A loop tryptophan, its broad ring available for both nonpolar contact and hydrogen bonding, marks this site on the [ribosomal protein bS18]-alanine N-acetyltransferase of Alteromonadaceae.

Target sequence: MKPQFSPLTIQNSDPYFELHKQGQYSPWSRKIFEDCLTKPYFAYSLDHDNQPLGYYIAMTVLDEVTLMDIVVSSAHQGNGFGKSLLQHLLDHCNQNNIQQIWLEVRESNAAAINLYDNAGFILVEQRVNYYPSAKGKEDALIMCCYLG

Starting 67-residue minibinder: DAEEFRAAINEALAESGLTREELLELRDLVMSYFGGFHGLDEEEQEAFMELLRPIYSKLEELAEERQ

Folding the sequences together gives this model.
Amino acid sequence: MKPQFSPLTIQNSDPYFELHKQGQYSPWSRKIFEDCLTKPYFAYSLDHDNQPLGYYIAMTVLDEVTLMDIVVSSAHQGNGFGKSLLQHLLDHCNQNNIQQIWLEVRESNAAAINLYDNAGFILVEQRVNYYPSAKGKEDALIMCCYLG
Amino acid sequence: DAEEFRAAINEALAESGLTREELLELRDLVMSYFGGFHGLDEEEQEAFMELLRPIYSKLEELAEERQ
Repeated sequence: MKPQFSPLTIQNSDPYFELHKQGQYSPWSRKIFEDCLTKPYFAYSLDHDNQPLGYYIAMTVLDEVTLMDIVVSSAHQGNGFGKSLLQHLLDHCNQNNIQQIWLEVRESNAAAINLYDNAGFILVEQRVNYYPSAKGKEDALIMCCYLG
Repeated sequence: DAEEFRAAINEALAESGLTREELLELRDLVMSYFGGFHGLDEEEQEAFMELLRPIYSKLEELAEERQ
């Protein structure tokens, strides 16, 4: 059976919060993670036979979306699931008349940057010393995908 | 400071008759003040979300009234 997308809600969130903690240098609290599963946020999970593969969380304000979080299970990286998650977000946004998708990404995350670039995101701004890191701070790249 | 900013936004949101344009200005102020979500600590992330939620709610109310 192919991997399936489903709405990510508080009720099914436990395995995806575990992915969040594993996937982030500075993970959100459980409270923040759950708050990002209710309006104005939306989220989708990807699973295969009850095995969590990944998820994304986004926020909608009018005709703009911000990608807040996107994670692929470390056990399943390298299988194209990041591309699948991002494509699902793009399709969802196109179906809902969204004009722009924004995101923030660590400058050192070459894999994610390449994924976003290949999907049509372009660099808009670089914010110096934005993210905490093992060496103190790290820059963020602010990218946008224009849909309209 | 952070406490003064939050109080000013909440005071503005307590006013009646806010227009769509005024609500968008408040949203932009909140977004600009915090700079972005991922660079914030937990307390700042909570403040960001608590300030943005009522702005979004009022914008939804105005959009529904225009129908």

All structures and binding outcomes here are computed predictions, not measurements. Substitutions always refer to the binder.

## Variant 1: R20K

R20K is expected to leave binding about unchanged. It exchanges one positive side chain for another in helix 2, and neither version can be placed reliably on the target. The starting design stays.

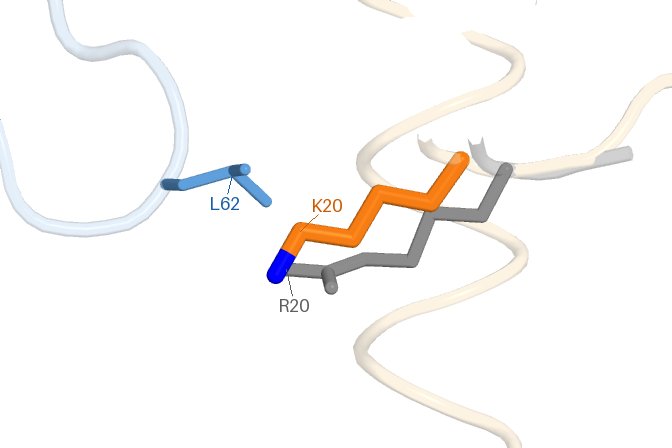
R20K near target Leu62, with the old side chain gray, the new one orange and target residues blue. Only one of the repeated predictions is pictured each time, with dashes for its possible hydrogen bonds; the description keeps to bonds found in a majority of the models.

## Variant 2: H38K

Modelled binding after H38K moves neither up nor down appreciably. This loop position now makes backbone hydrogen bonds to target Glu104 and Tyr130 and touches Tyr131, but the contacts bring no clear advantage. His38 stays.

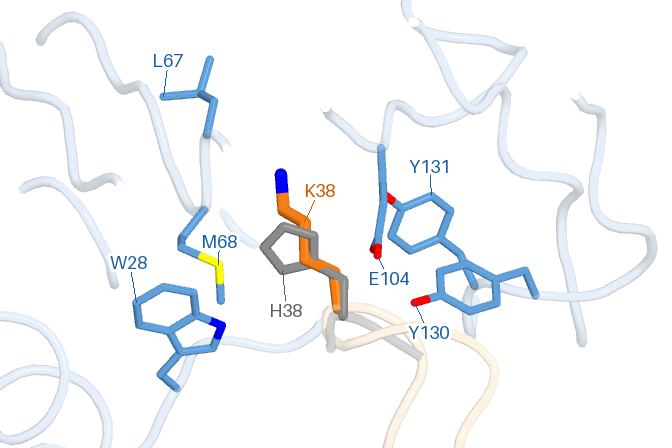
H38K with target Trp28, Glu104, Tyr130 and Tyr131.

## Variant 3: R27K and L52M

R27K with L52M may make the binder more potent, according to the model. A defined pose appears: Lys27 in helix 2 touches target Val61 and forms a salt bridge with Glu64, while Met52 in helix 3 meets target Met59. Either the charge pair or the nonpolar contact could be responsible. Both substitutions enter the best design so far.

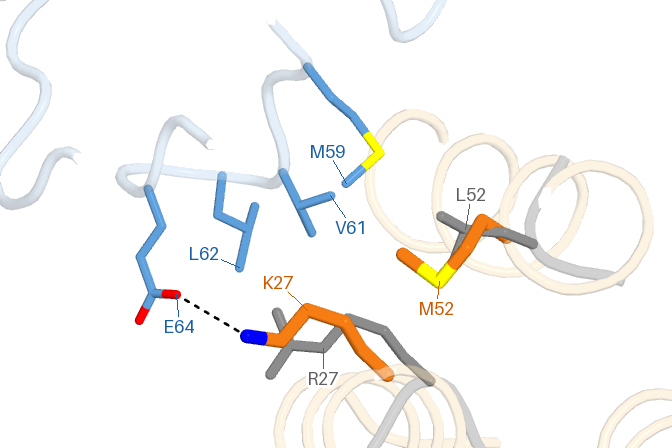
R27K and L52M with target Met59, Val61 and Glu64.

## Variant 4: F37L and R53M

F37L with R53M makes for a worse predicted binder. The loop's Phe37 lies against target Trp28, Ile32, Cys36 and Met68, whereas the smaller leucine reaches only Met68. In helix 3, Met53 trades arginine's hydrogen bonds to target Thr38 and Lys39 for contact with Pro40. Either loss could matter, and neither substitution is kept.

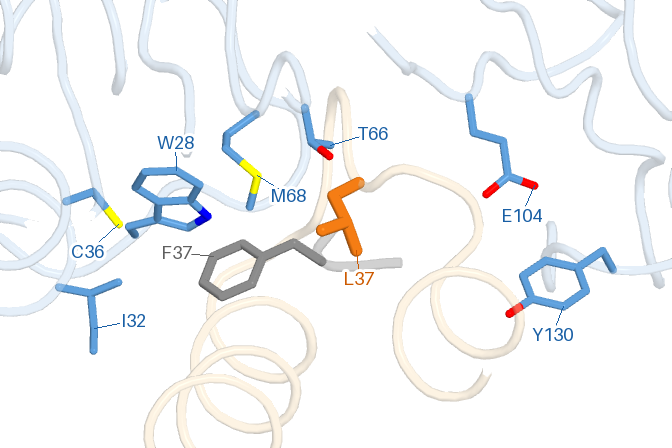
F37L with target Trp28, Ile32, Cys36 and Met68.

## Variant 5: F37Y and F48Y

F37Y with F48Y greatly weakens predicted affinity, and the pose becomes uncertain. Both phenylalanines occupy nonpolar surroundings, with Phe48 of helix 3 against target Met59. An added hydroxyl may crowd either position or lack a hydrogen-bond partner. Both phenylalanines stay.

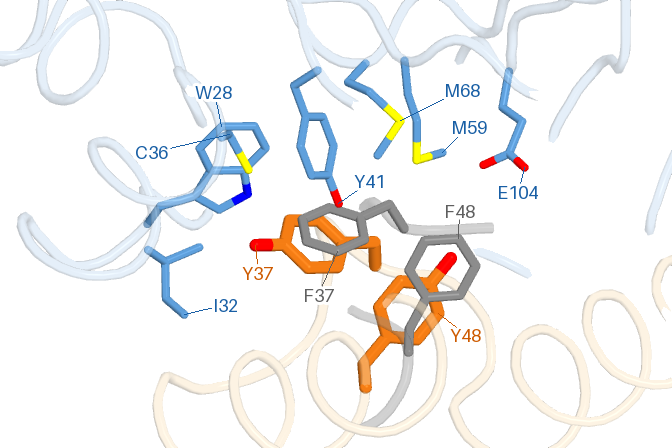
F37Y and F48Y with target Trp28, Ile32, Met59 and Met68.

## Variant 6: M49V

The expectation is that M49V leaves binding much the same. Met49 in helix 3 spans target Ile32, Asp35, Cys36 and Tyr41, while valine reaches only Asp35. Methionine's long reach therefore seems dispensable, although valine is not adopted.

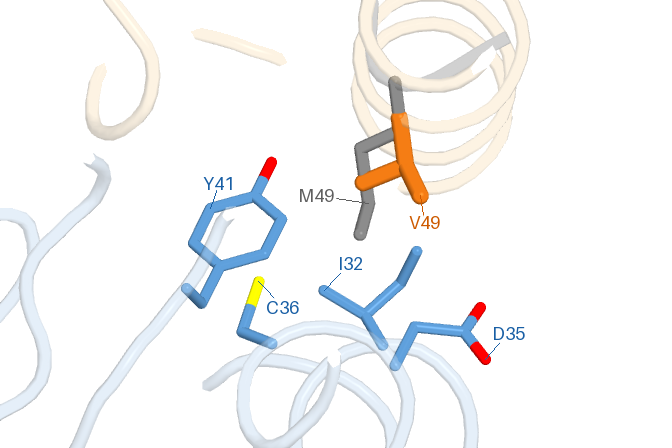
M49V with target Ile32, Asp35, Cys36 and Tyr41.

## Variant 7: G36D

In the model, binding after G36D moves upward. The loop keeps its backbone hydrogen bond to target Tyr130 and adds another to Glu104, while the aspartate lies against Tyr131 and hydrogen-bonds to it. These gains apparently outweigh the nearby negative charge of Glu104. Asp36 is carried forward.

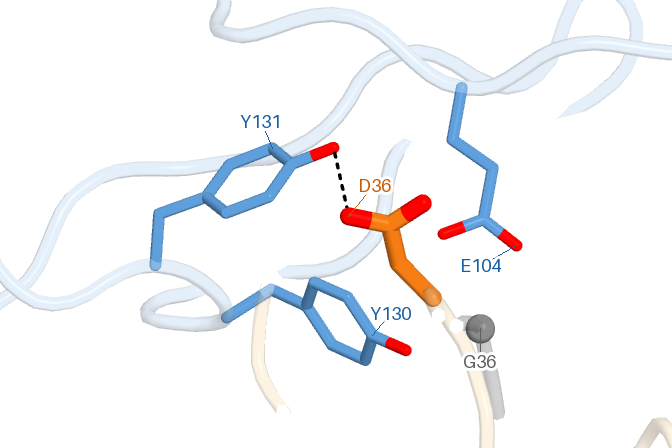
G36D with target Glu104, Tyr130 and Tyr131.

## Variant 8: G39E

G39E is predicted to render the binder more potent. Glycine makes no lasting contact from this loop position, but glutamate forms a salt bridge with target Arg106 and rests against Tyr131. Charge complementarity probably explains the gain, and Glu39 joins the best design so far.

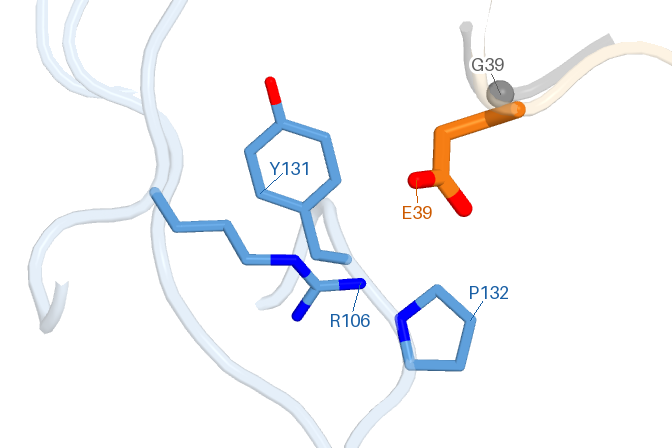
G39E with target Arg106, Tyr131 and Pro132.

## Variant 9: Q45R

Q45R makes for an essentially unchanged binder in the model. Arginine in helix 3 retains glutamine's contact with target Ile32, reaches Trp28 and hydrogen-bonds to the backbone of Ser26 and Pro27. However, binder His38 loses its hydrogen bond to Trp28, perhaps offsetting these gains. Gln45 stays.

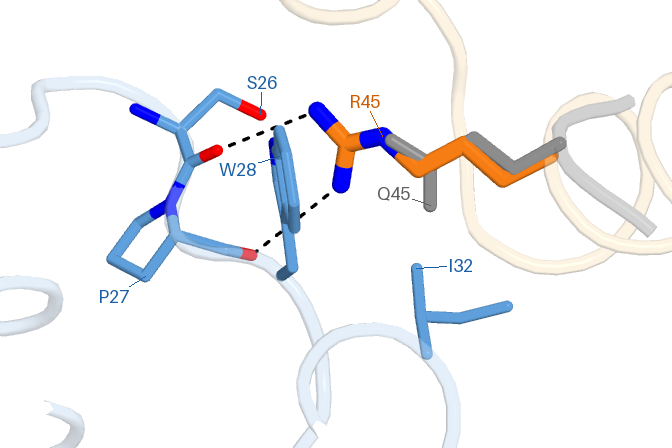
Q45R with target Ser26, Pro27, Trp28 and Ile32.

## Variant 10: E39R and M49F

E39R with M49F sharply weakens computed affinity, leaving no dependable pose. Arginine puts a positive charge where glutamate paired with target Arg106, and a rigid ring replaces flexible methionine beside target Cys36 and Tyr41. Repulsion, crowding or both could be responsible. The pair is discarded.

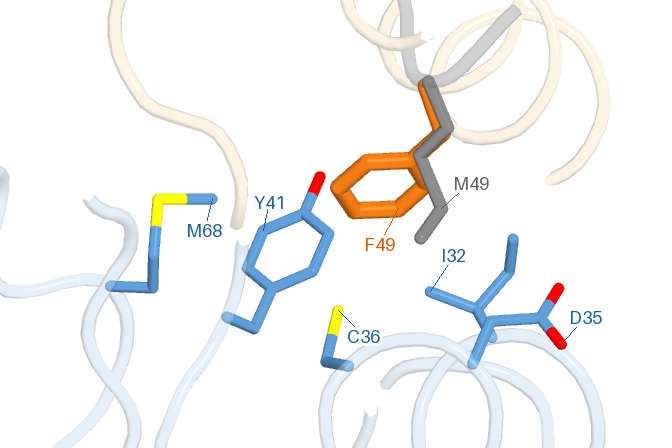
M49F with target Ile32, Asp35, Cys36 and Tyr41.

## Variant 11: H38L and E39L

H38L with E39L is expected to weaken binding greatly. Leu38 still touches target Gln24 and Trp28 but loses histidine's hydrogen bonds to Trp28, Asp69 and the Met68 backbone. Leu39 meets target Tyr131 and Pro132 but cannot pair with Arg106. Nonpolar contact seems a poor replacement for these polar interactions, and neither leucine is kept.

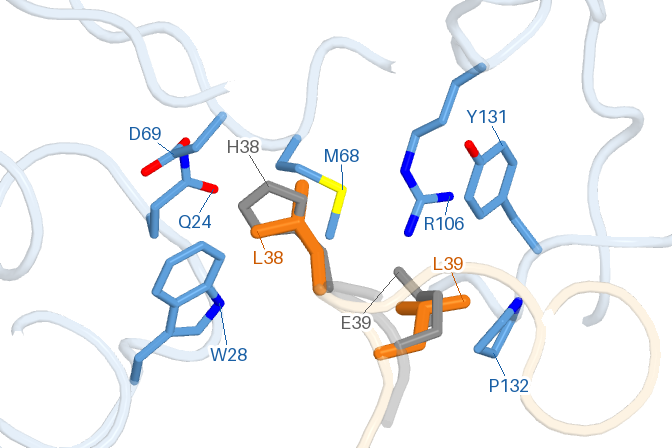
H38L and E39L with target Trp28, Met68, Asp69 and Arg106.

## Variant 12: M31Y and E42D

Modelled binding after M31Y and E42D falls steeply. In helix 2, Tyr31 keeps methionine's contact with target Met59 and hydrogen-bonds to Thr66, which methionine simply touched. In helix 3, Asp42 loses glutamate's hydrogen bond to target Ser29 and only grazes Ile32. The shorter acid or the bulkier ring may be at fault, and both are dropped.

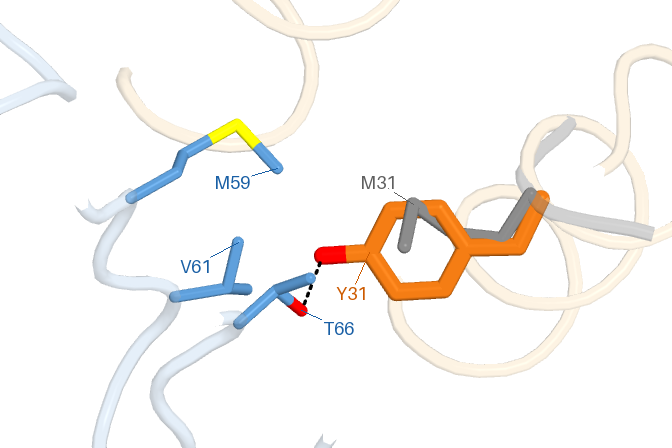
M31Y with target Met59, Val61 and Thr66.

## Variant 13: S32G and F48N

S32G with F48N is predicted to render the binder less potent. Ser32 only brushes target Arg127, but glycine removes that contact and may destabilize helix 2. The small, polar Asn48 gives up phenylalanine's contact with target Met59 and scarcely reaches Tyr41. Their separate effects are unknown, and neither is retained.

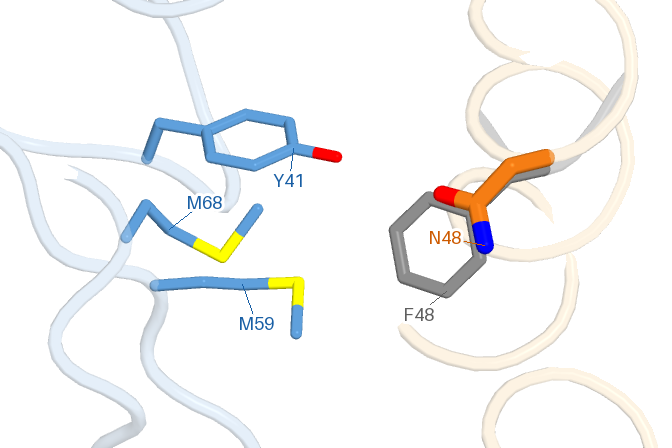
F48N with target Tyr41, Met59 and Met68.

## Variant 14: E39K

E39K makes for a worse binder in the model. Lysine touches target Tyr130 and hydrogen-bonds to its backbone, but the salt bridge with Arg106 is gone. This single substitution supports the inference that position 39 needs a negative charge, so Glu39 stays.

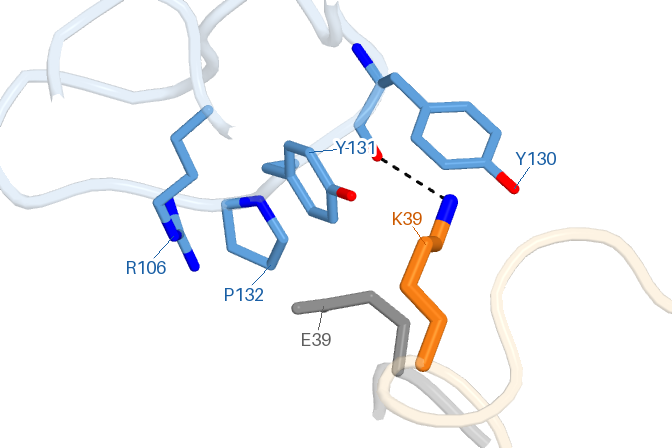
E39K with target Arg106, Tyr130 and Tyr131.

## Variant 15: M31E and D36G

M31E with D36G greatly weakens predicted affinity. Glu31 abandons methionine's contacts with target Met59 and Thr66, while Gly36 keeps only the backbone hydrogen bond to Tyr130. Binder Lys27 also loses its salt bridge with target Glu64. Undoing the earlier gain at position 36 probably contributes, and both substitutions are rejected.

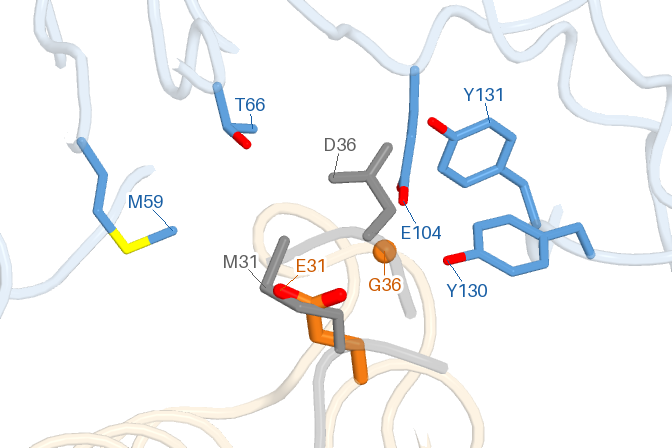
D36G and M31E with target Met59, Thr66, Tyr130 and Tyr131.

## Variant 16: M49I and L59G

M49I with L59G is expected to strengthen binding. In helix 3, Ile49 meets target Ile32 in place of Asp35, Cys36 and Tyr41, and Gly59 gives up most of leucine's contact with target Leu62. Meanwhile, binder Leu23 reaches Leu62, Leu24 meets Glu64, and Arg20 forms a salt bridge with Asp63. Helix 2 may be settling more favorably, though neither substitution can be credited alone. Both are kept.

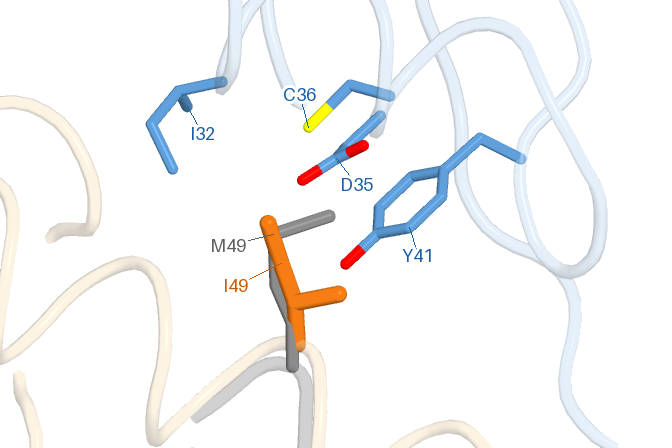
M49I with target Ile32, Asp35, Cys36 and Tyr41.

## What the target favors

The best design overall carries R27K, G36D, G39E, M49I, L52M and L59G. It has a confidently modelled interface and is predicted to bind far better than the starting design.

Final sequence: DAEEFRAAINEALAESGLTREELLELKDLVMSYFGDFHELDEEEQEAFIELMRPIYSKGEELAEERQ

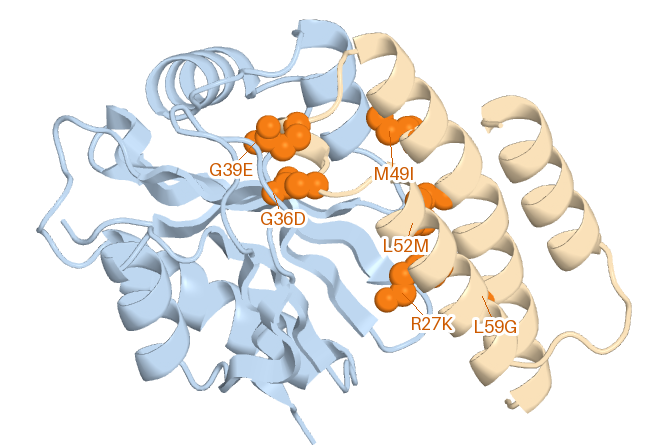
The final complex, with the target pale blue, the binder pale orange and side chains that differ from the start as orange spheres.

The predictions favor a binder loop that combines nonpolar and polar contacts. Phe37 fits among target Trp28, Ile32, Cys36 and Met68, and His38 hydrogen-bonds to target Asp69 and the Met68 backbone. The clearest evidence, from single substitutions, supports aspartate at 36 beside target Tyr131 and glutamate at 39 opposite target Arg106.

In the helices, the favored design places positive side chains at 20 and 27 against target Asp63 and Glu64, and methionine at 31 against Thr66. It uses nonpolar side chains at 48 and 52 for target Met59, with glutamate at 42 and isoleucine at 49 beside target Ile32.

The predictions argue most directly against a positive charge at 39. With less certainty, because the substitutions came in pairs, they also disfavor replacing Phe37, Phe48 or Met31, putting leucine at 38 or 39, shortening Glu42, and placing an aromatic ring at 49.